# Substitutions in a minibinder against the transcriptional antiterminator Rof

The target was Rof, a transcriptional antiterminator from Gammaproteobacteria.

Target sequence: MMSCDQHDYIEIACTFRYPVRLTLKSGDIIEGKALDTQRNEARQECIKLALAGEEIFVVLDEITRMEASVDNPHFQVVSFG

Starting binder sequence: SEFMRLLRQEIDAFVRNGSQESAMEEIISMIEQEIARDPALAPMLAKVGVEVRRQDKRARAARAANQ

All structures and binding outcomes described here were computed, and none was measured.

## I28→Q/A46→I

The first candidate changed binder residues I28, which lay in helix 2 against Rof T15 and F16, and A46, which lay in helix 3 against Rof I12. When I28→Q/A46→I was introduced, predicted binding declined sharply, so the starting design remained the baseline, the best design so far.

No reliable complex emerged. A polar amide beside Rof F16 or crowding by the larger isoleucine could have been responsible, but the two effects could not be separated.

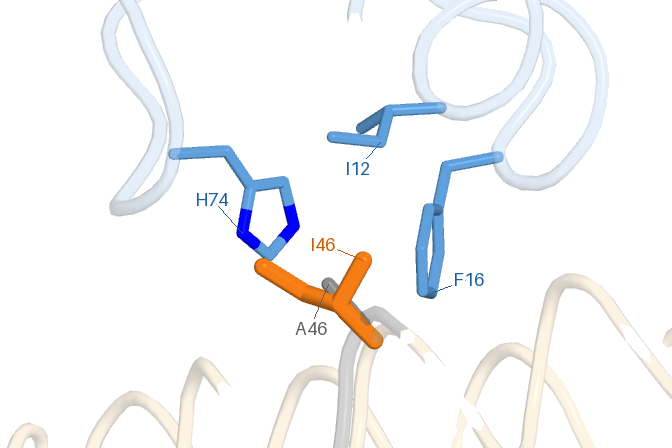
A46→I with Rof I12, F16 and H74, showing the old side chain in gray, the new one in orange and target residues in blue. Throughout, dashed lines are the polar contacts of just the one model drawn; only those that persist from model to model count as bonds in the text.

## G49→L/V50→A

In binder helix 3, G49 only grazed Rof T15, while V50 rested on Rof E11 and I12. Introducing G49→L/V50→A greatly lowered predicted affinity, and the pair was dropped.

The binder could not be placed with confidence. Leucine may have been too bulky, alanine may have left a gap, or both.

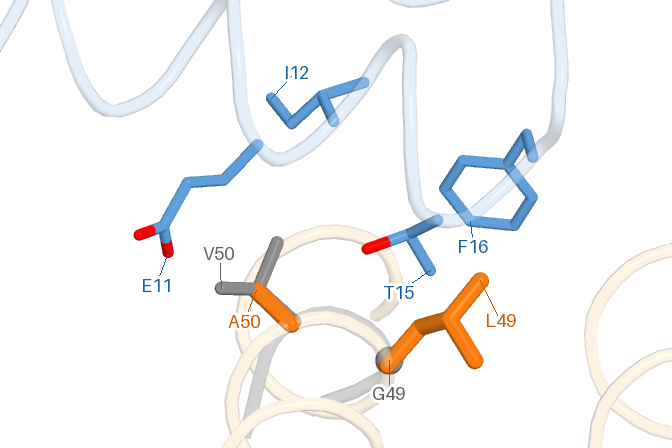
G49→L/V50→A, overlaid on the earlier design's pose, with Rof E11, I12, T15 and F16.

## R54→Y

Binder R54, in helix 3, formed salt bridges with Rof D8 and E11. It seemed that R54→Y was highly unfavorable to modelled binding, and arginine was retained.

The candidate's binding geometry was uncertain. A neutral tyrosine cannot balance neighboring carboxylates, so the loss of charge pairing was a likely cause.

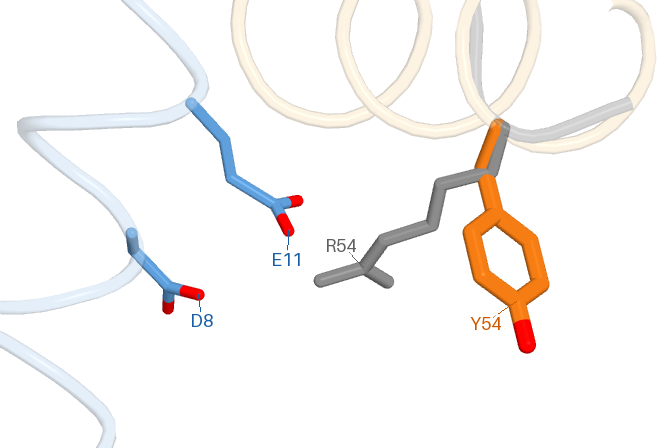
R54→Y, superimposed on the earlier design's pose, with Rof D8 and E11.

## K57→R

Farther along helix 3, binder K57 made a salt bridge with Rof D36 and hydrogen bonds to Rof T37, including its backbone. When K57→R was introduced, predicted binding held roughly steady, and the baseline kept its lysine.

Arginine preserved the salt bridge and backbone hydrogen bond, packed against Rof D36 and also paired with Rof E11, but lost the other bond to T37. These gains and losses may have offset one another.

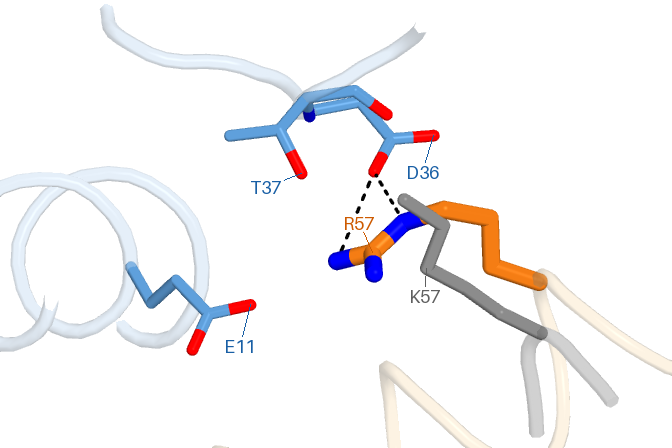
K57→R with Rof E11, D36 and T37.

## A59→L/R63→E

Neither A59 nor R63, late in binder helix 3, touched the target consistently. Introducing A59→L/R63→E left predicted affinity about the same, and the pair was not adopted.

The new residues also made no lasting contact, which probably explained why added bulk and a reversed charge were tolerated together.

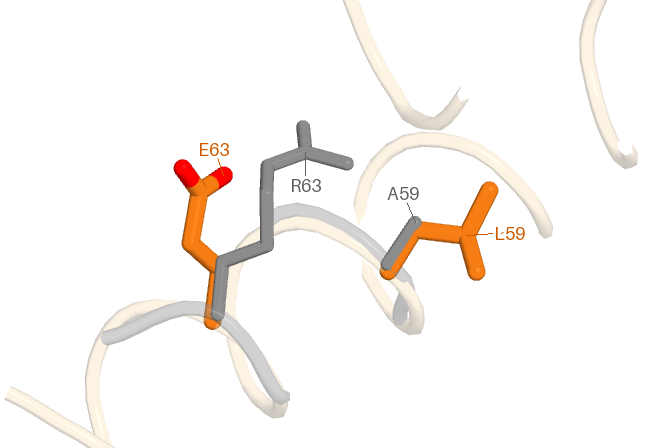
A59→L/R63→E, with no Rof residue near enough to be drawn.

## I28→Y/R53→Q

Binder I28 contacted Rof T15 and F16. Binder R53, in helix 3, lay against Rof C14 and T15, hydrogen-bonded to T15 and formed a salt bridge with Rof D36. The substitutions I28→Y/R53→Q appeared strongly unfavorable to predicted binding and were discarded.

No dependable arrangement of the chains was found. Tyrosine may have crowded its site, or the shorter glutamine may have covered too little target surface.

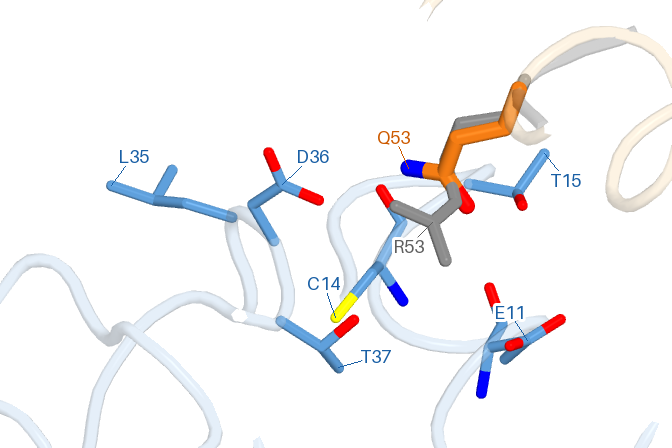
R53→Q, overlaid on the earlier design's pose, with Rof E11, C14, T15, L35, D36 and T37.

## G49→A

Binder G49, with its marginal contact to Rof T15, was next changed alone. When G49→A was introduced, predicted binding improved, and this candidate became the baseline.

The new methyl group met Rof F16, although binder I28 lost its packing against Rof T15 and binder R53 lost its hydrogen bond to that residue. Nonpolar contact with the ring, together with alanine's greater helix propensity, probably outweighed those losses.

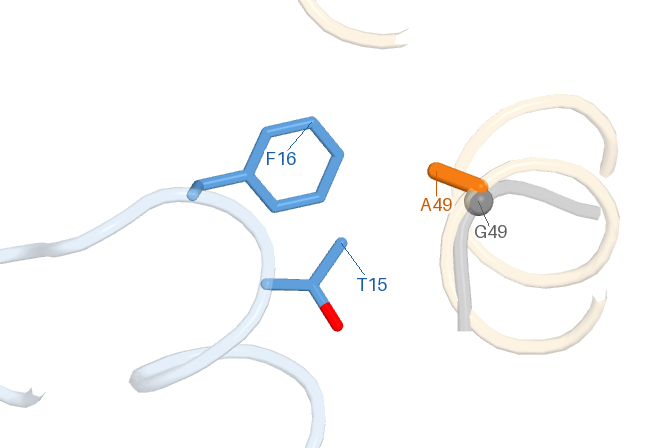
G49→A with Rof T15 and F16.

## I28→V

In the new baseline, binder I28 leaned on Rof F16. Introducing I28→V lowered predicted affinity, so isoleucine stayed.

Valine still reached Rof F16, and the contacts alone did not explain the decline. Being one carbon smaller, it may have filled the space less completely.

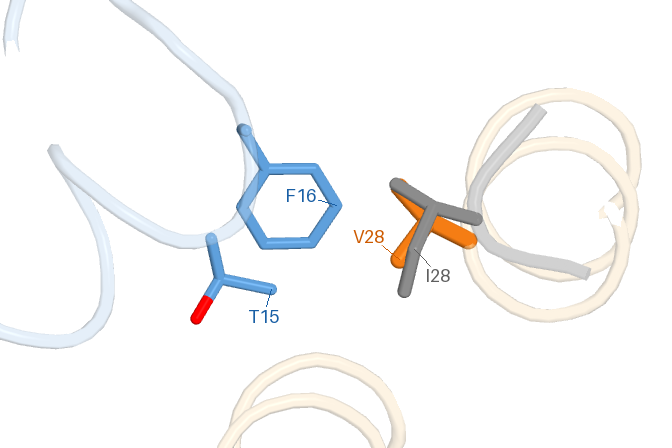
I28→V with Rof T15 and F16.

## I35→M

Binder I35, in helix 2, sat against P73 in a Rof loop. It seemed that I35→M was unfavorable to computed binding, and the baseline was unchanged.

Methionine touched Rof F16 and H74 in place of P73. The flexible chain found new partners, but these apparently did not make up for the fit of a branched side chain against proline.

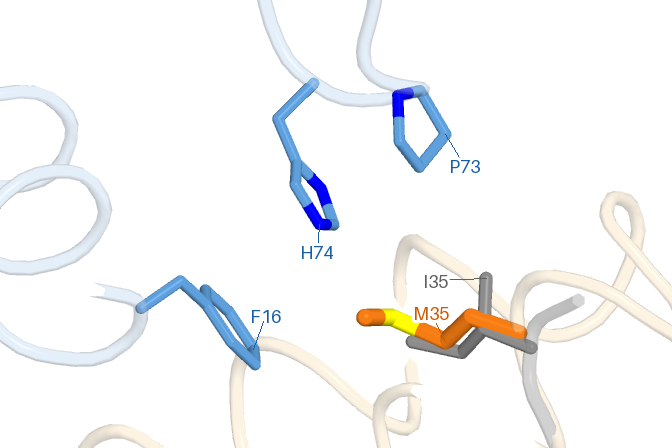
I35→M with Rof F16, P73 and H74.

## E51→Q/D56→Y

The acidic residues E51 and D56 of binder helix 3 had no persistent target contacts. When E51→Q/D56→Y was introduced, predicted binding improved, and both substitutions joined G49→A in the baseline.

Neither new residue engaged Rof steadily, though binder I28 regained contact with Rof T15. The benefit was presumably indirect. Removing negative charges may have eased the approach to Rof D8, E11 and D36, or replacing aspartate may have stabilized the helix. Neither substitution could be credited alone.

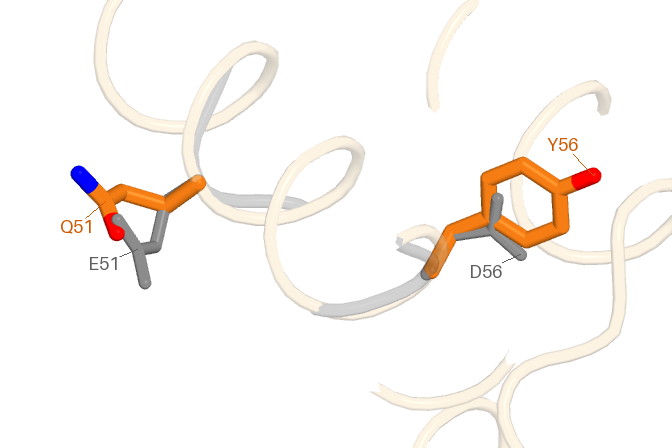
E51→Q/D56→Y, with no Rof residue close enough to be shown.

## A42→H

Binder A42, early in helix 3, was in contact with Rof P73. Introducing A42→H sharply lowered predicted affinity, and alanine was kept.

Histidine touched Rof P73 and H74 and hydrogen-bonded to H74. However, binder I35 lost Rof P73, and binder R53 lost Rof C14. The larger ring probably gained its local contacts by displacing other parts of the interface.

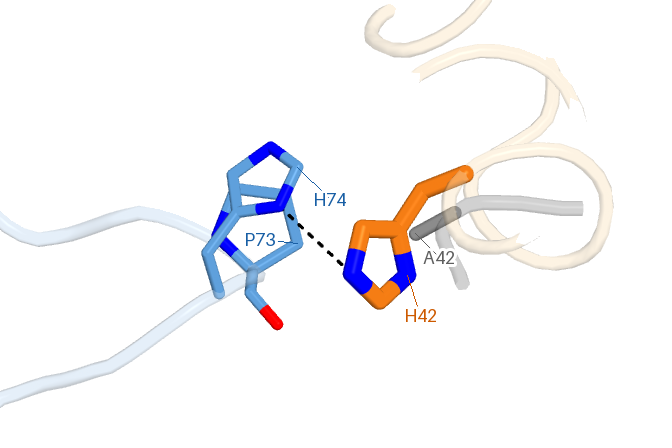
A42→H with Rof P73 and H74.

## V50→F

Binder V50 lay against E11 and I12 on the Rof helix. Placed in the baseline, V50→F appeared highly unfavorable to predicted binding and was rejected.

No convincing complex was obtained. Since both side chains are hydrophobic, the likely difficulty was fitting an aromatic ring between closely packed helices.

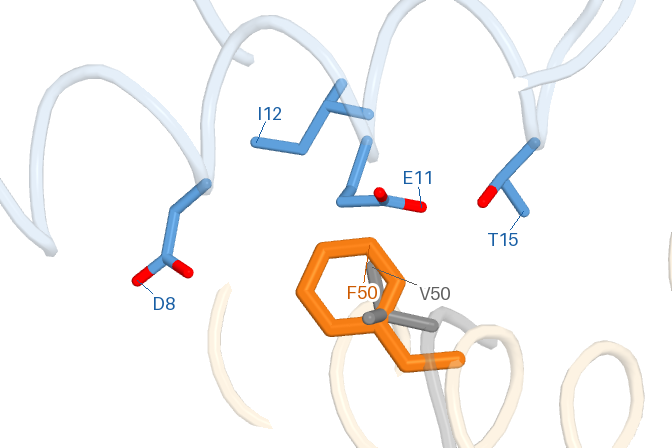
V50→F with Rof D8, E11, I12 and T15.

## A49→S

The methyl group of binder A49 rested against Rof F16. When A49→S was introduced, predicted binding declined steeply, and alanine remained.

Serine still touched Rof F16, but binder V50 lost contact with Rof I12, binder R54 lost its salt bridge to Rof E11, and binder R53 lost a hydrogen bond it had by then formed with Rof T37. A hydroxyl is costly to bury, and accommodating it may have shifted helix 3.

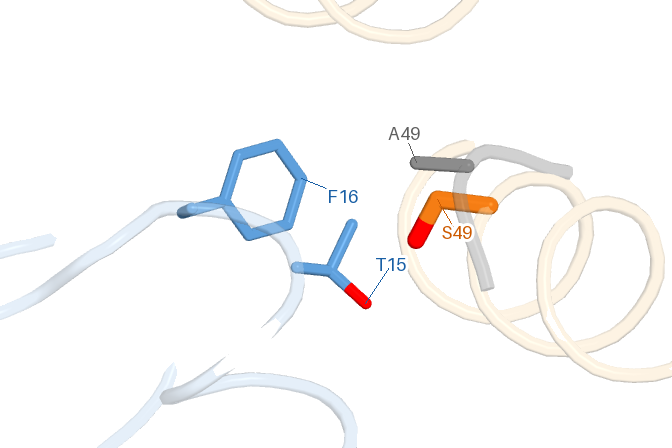
A49→S with Rof T15 and F16.

## V50→Y

This candidate placed tyrosine at binder position 50, where valine contacted Rof E11 and I12. Introducing V50→Y greatly reduced predicted affinity, and the baseline stood.

The binder had no well-defined position on Rof. As with phenylalanine, the ring was probably too large, and the added hydroxyl offered no evident rescue.

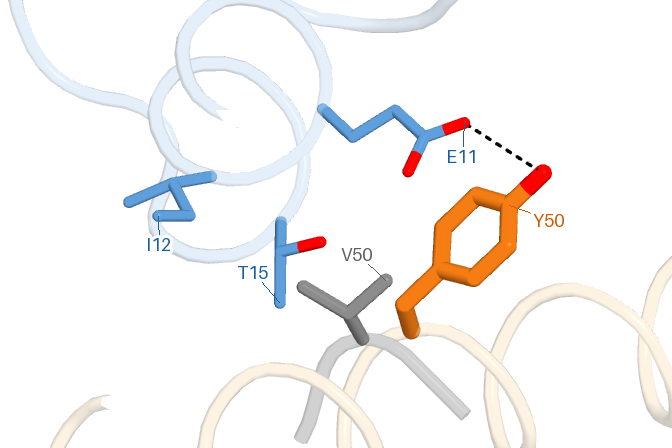
V50→Y with Rof E11, I12 and T15.

## I35→Q/K57→H

Binder I35 touched Rof P73, while binder K57 made polar contacts with Rof D36 and T37. It seemed that I35→Q/K57→H was very unfavorable to modelled binding, so neither was carried forward.

The complex was too uncertain for contacts to be assigned. Glutamine put a polar group at a nonpolar contact, and histidine is shorter than lysine and mostly uncharged. Either change could have caused the decline.

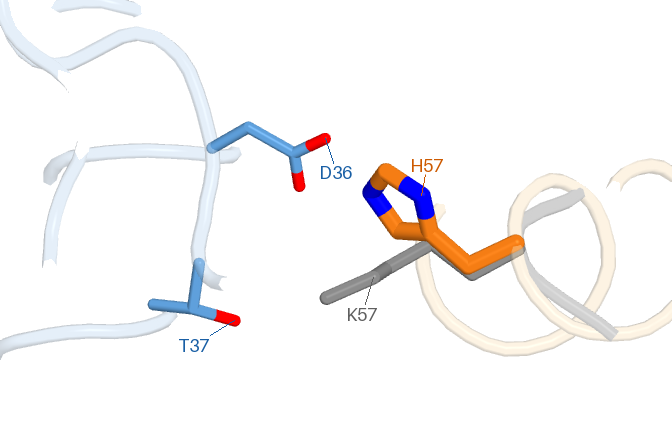
K57→H, superimposed on the earlier design's pose, with Rof D36 and T37.

## R53→W

In this baseline, binder R53 formed salt bridges with Rof E11 and D36, lay against Rof C14 and T15, and hydrogen-bonded to Rof T37. When R53→W was introduced, predicted binding improved, and the candidate became the baseline.

Tryptophan gave up those polar interactions but spread across Rof E11, C14, T15, D36 and T37. Its broad, rigid ring probably covered this patch better, while binder R54, K57 and R60 remained available to pair with the acidic groups.

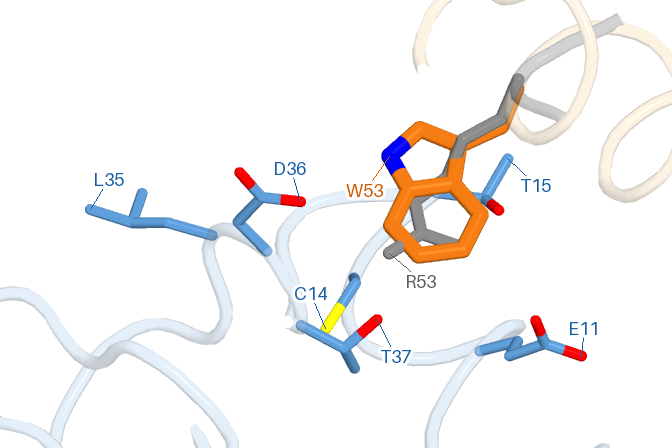
R53→W with Rof E11, C14, T15, L35, D36 and T37.

## E21→R

Binder E21, in helix 2, formed a salt bridge with the Rof loop residue R17. Introducing E21→R lowered predicted affinity by a large margin, and glutamate was retained.

The new arginine put a positive charge close to Rof R17. Binder W53 also lost contact with Rof E11, and binder K57 lost its bonds to Rof D36 and the T37 backbone. Repulsion at one site plausibly disturbed the wider interface.

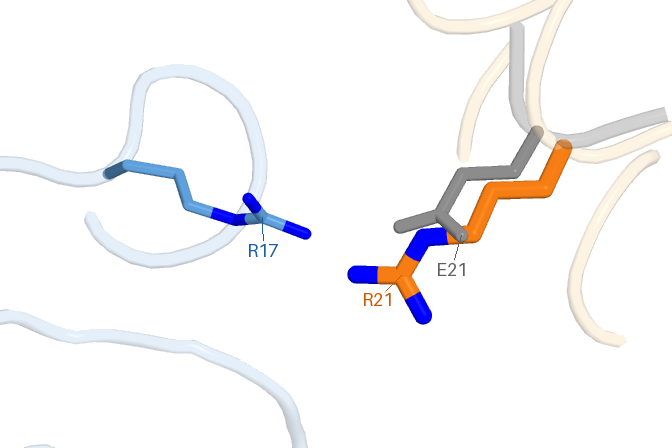
E21→R with Rof R17.

## V50→Y alongside W53

Tyrosine was tried again in place of binder V50, which still met Rof E11 and I12 in the baseline containing W53. Here V50→Y appeared strongly unfavorable to predicted binding, and valine stayed.

Again the chains adopted no trustworthy arrangement, suggesting that the nearby tryptophan had opened no room for a ring at position 50.

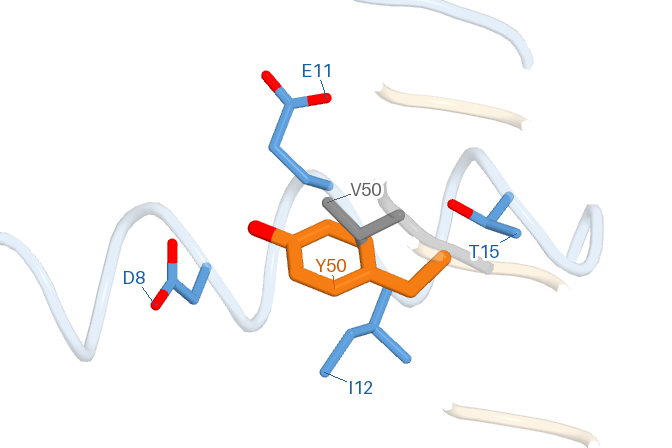
V50→Y with Rof D8, E11, I12 and T15.

## The resulting design: G49→A/E51→Q/R53→W/D56→Y

The best design overall carried these four substitutions. It had a confidently modelled interface and was predicted to bind far better than the starting design.

Final binder sequence: SEFMRLLRQEIDAFVRNGSQESAMEEIISMIEQEIARDPALAPMLAKVAVQVWRQYKRARAARAANQ

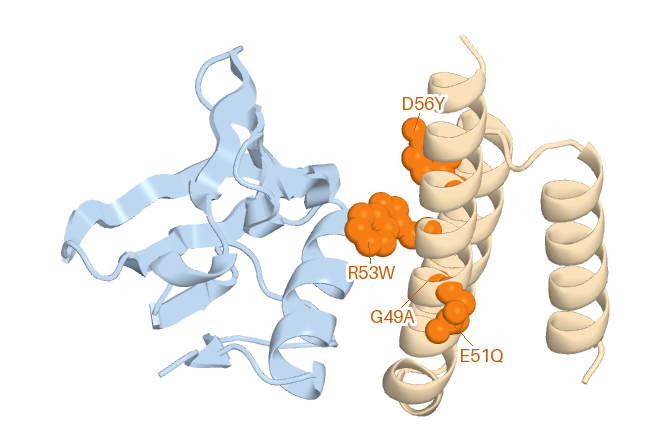
The whole final complex, with Rof in pale blue, the binder in pale orange and the side chains that differ from the start as orange spheres.

The predictions favored a closely fitted nonpolar center. Binder I28, I31, E32 and A49 surrounded Rof F16, V50 met Rof E11 and I12, and I35, A42 and A46 lay along Rof P73 and H74. Among the residues tried, isoleucine was preferred at 28 and 35, alanine at 42 and 49, and valine at 50. Position 53 favored a broad aromatic ring, reaching from the Rof helix to strand residues D36 and T37.

Around this center, the predictions favored complementary charges: binder E21 and E25 opposite Rof R17, R54 opposite Rof D8 and E11, and K57 and R60 opposite Rof D36. Arginine served about as well as lysine at 57. Outside the contact surface, neutral Q51 and Y56 were preferred as a pair to the original acids.

The changes to avoid, according to the predictions, were rings at binder positions 42 and 50, a hydroxyl at 49, a smaller side chain at 28, methionine at 35, an uncharged ring at 54 and a positive charge at 21. New local contacts were no guarantee of better predicted binding, particularly when they came at the expense of packing elsewhere.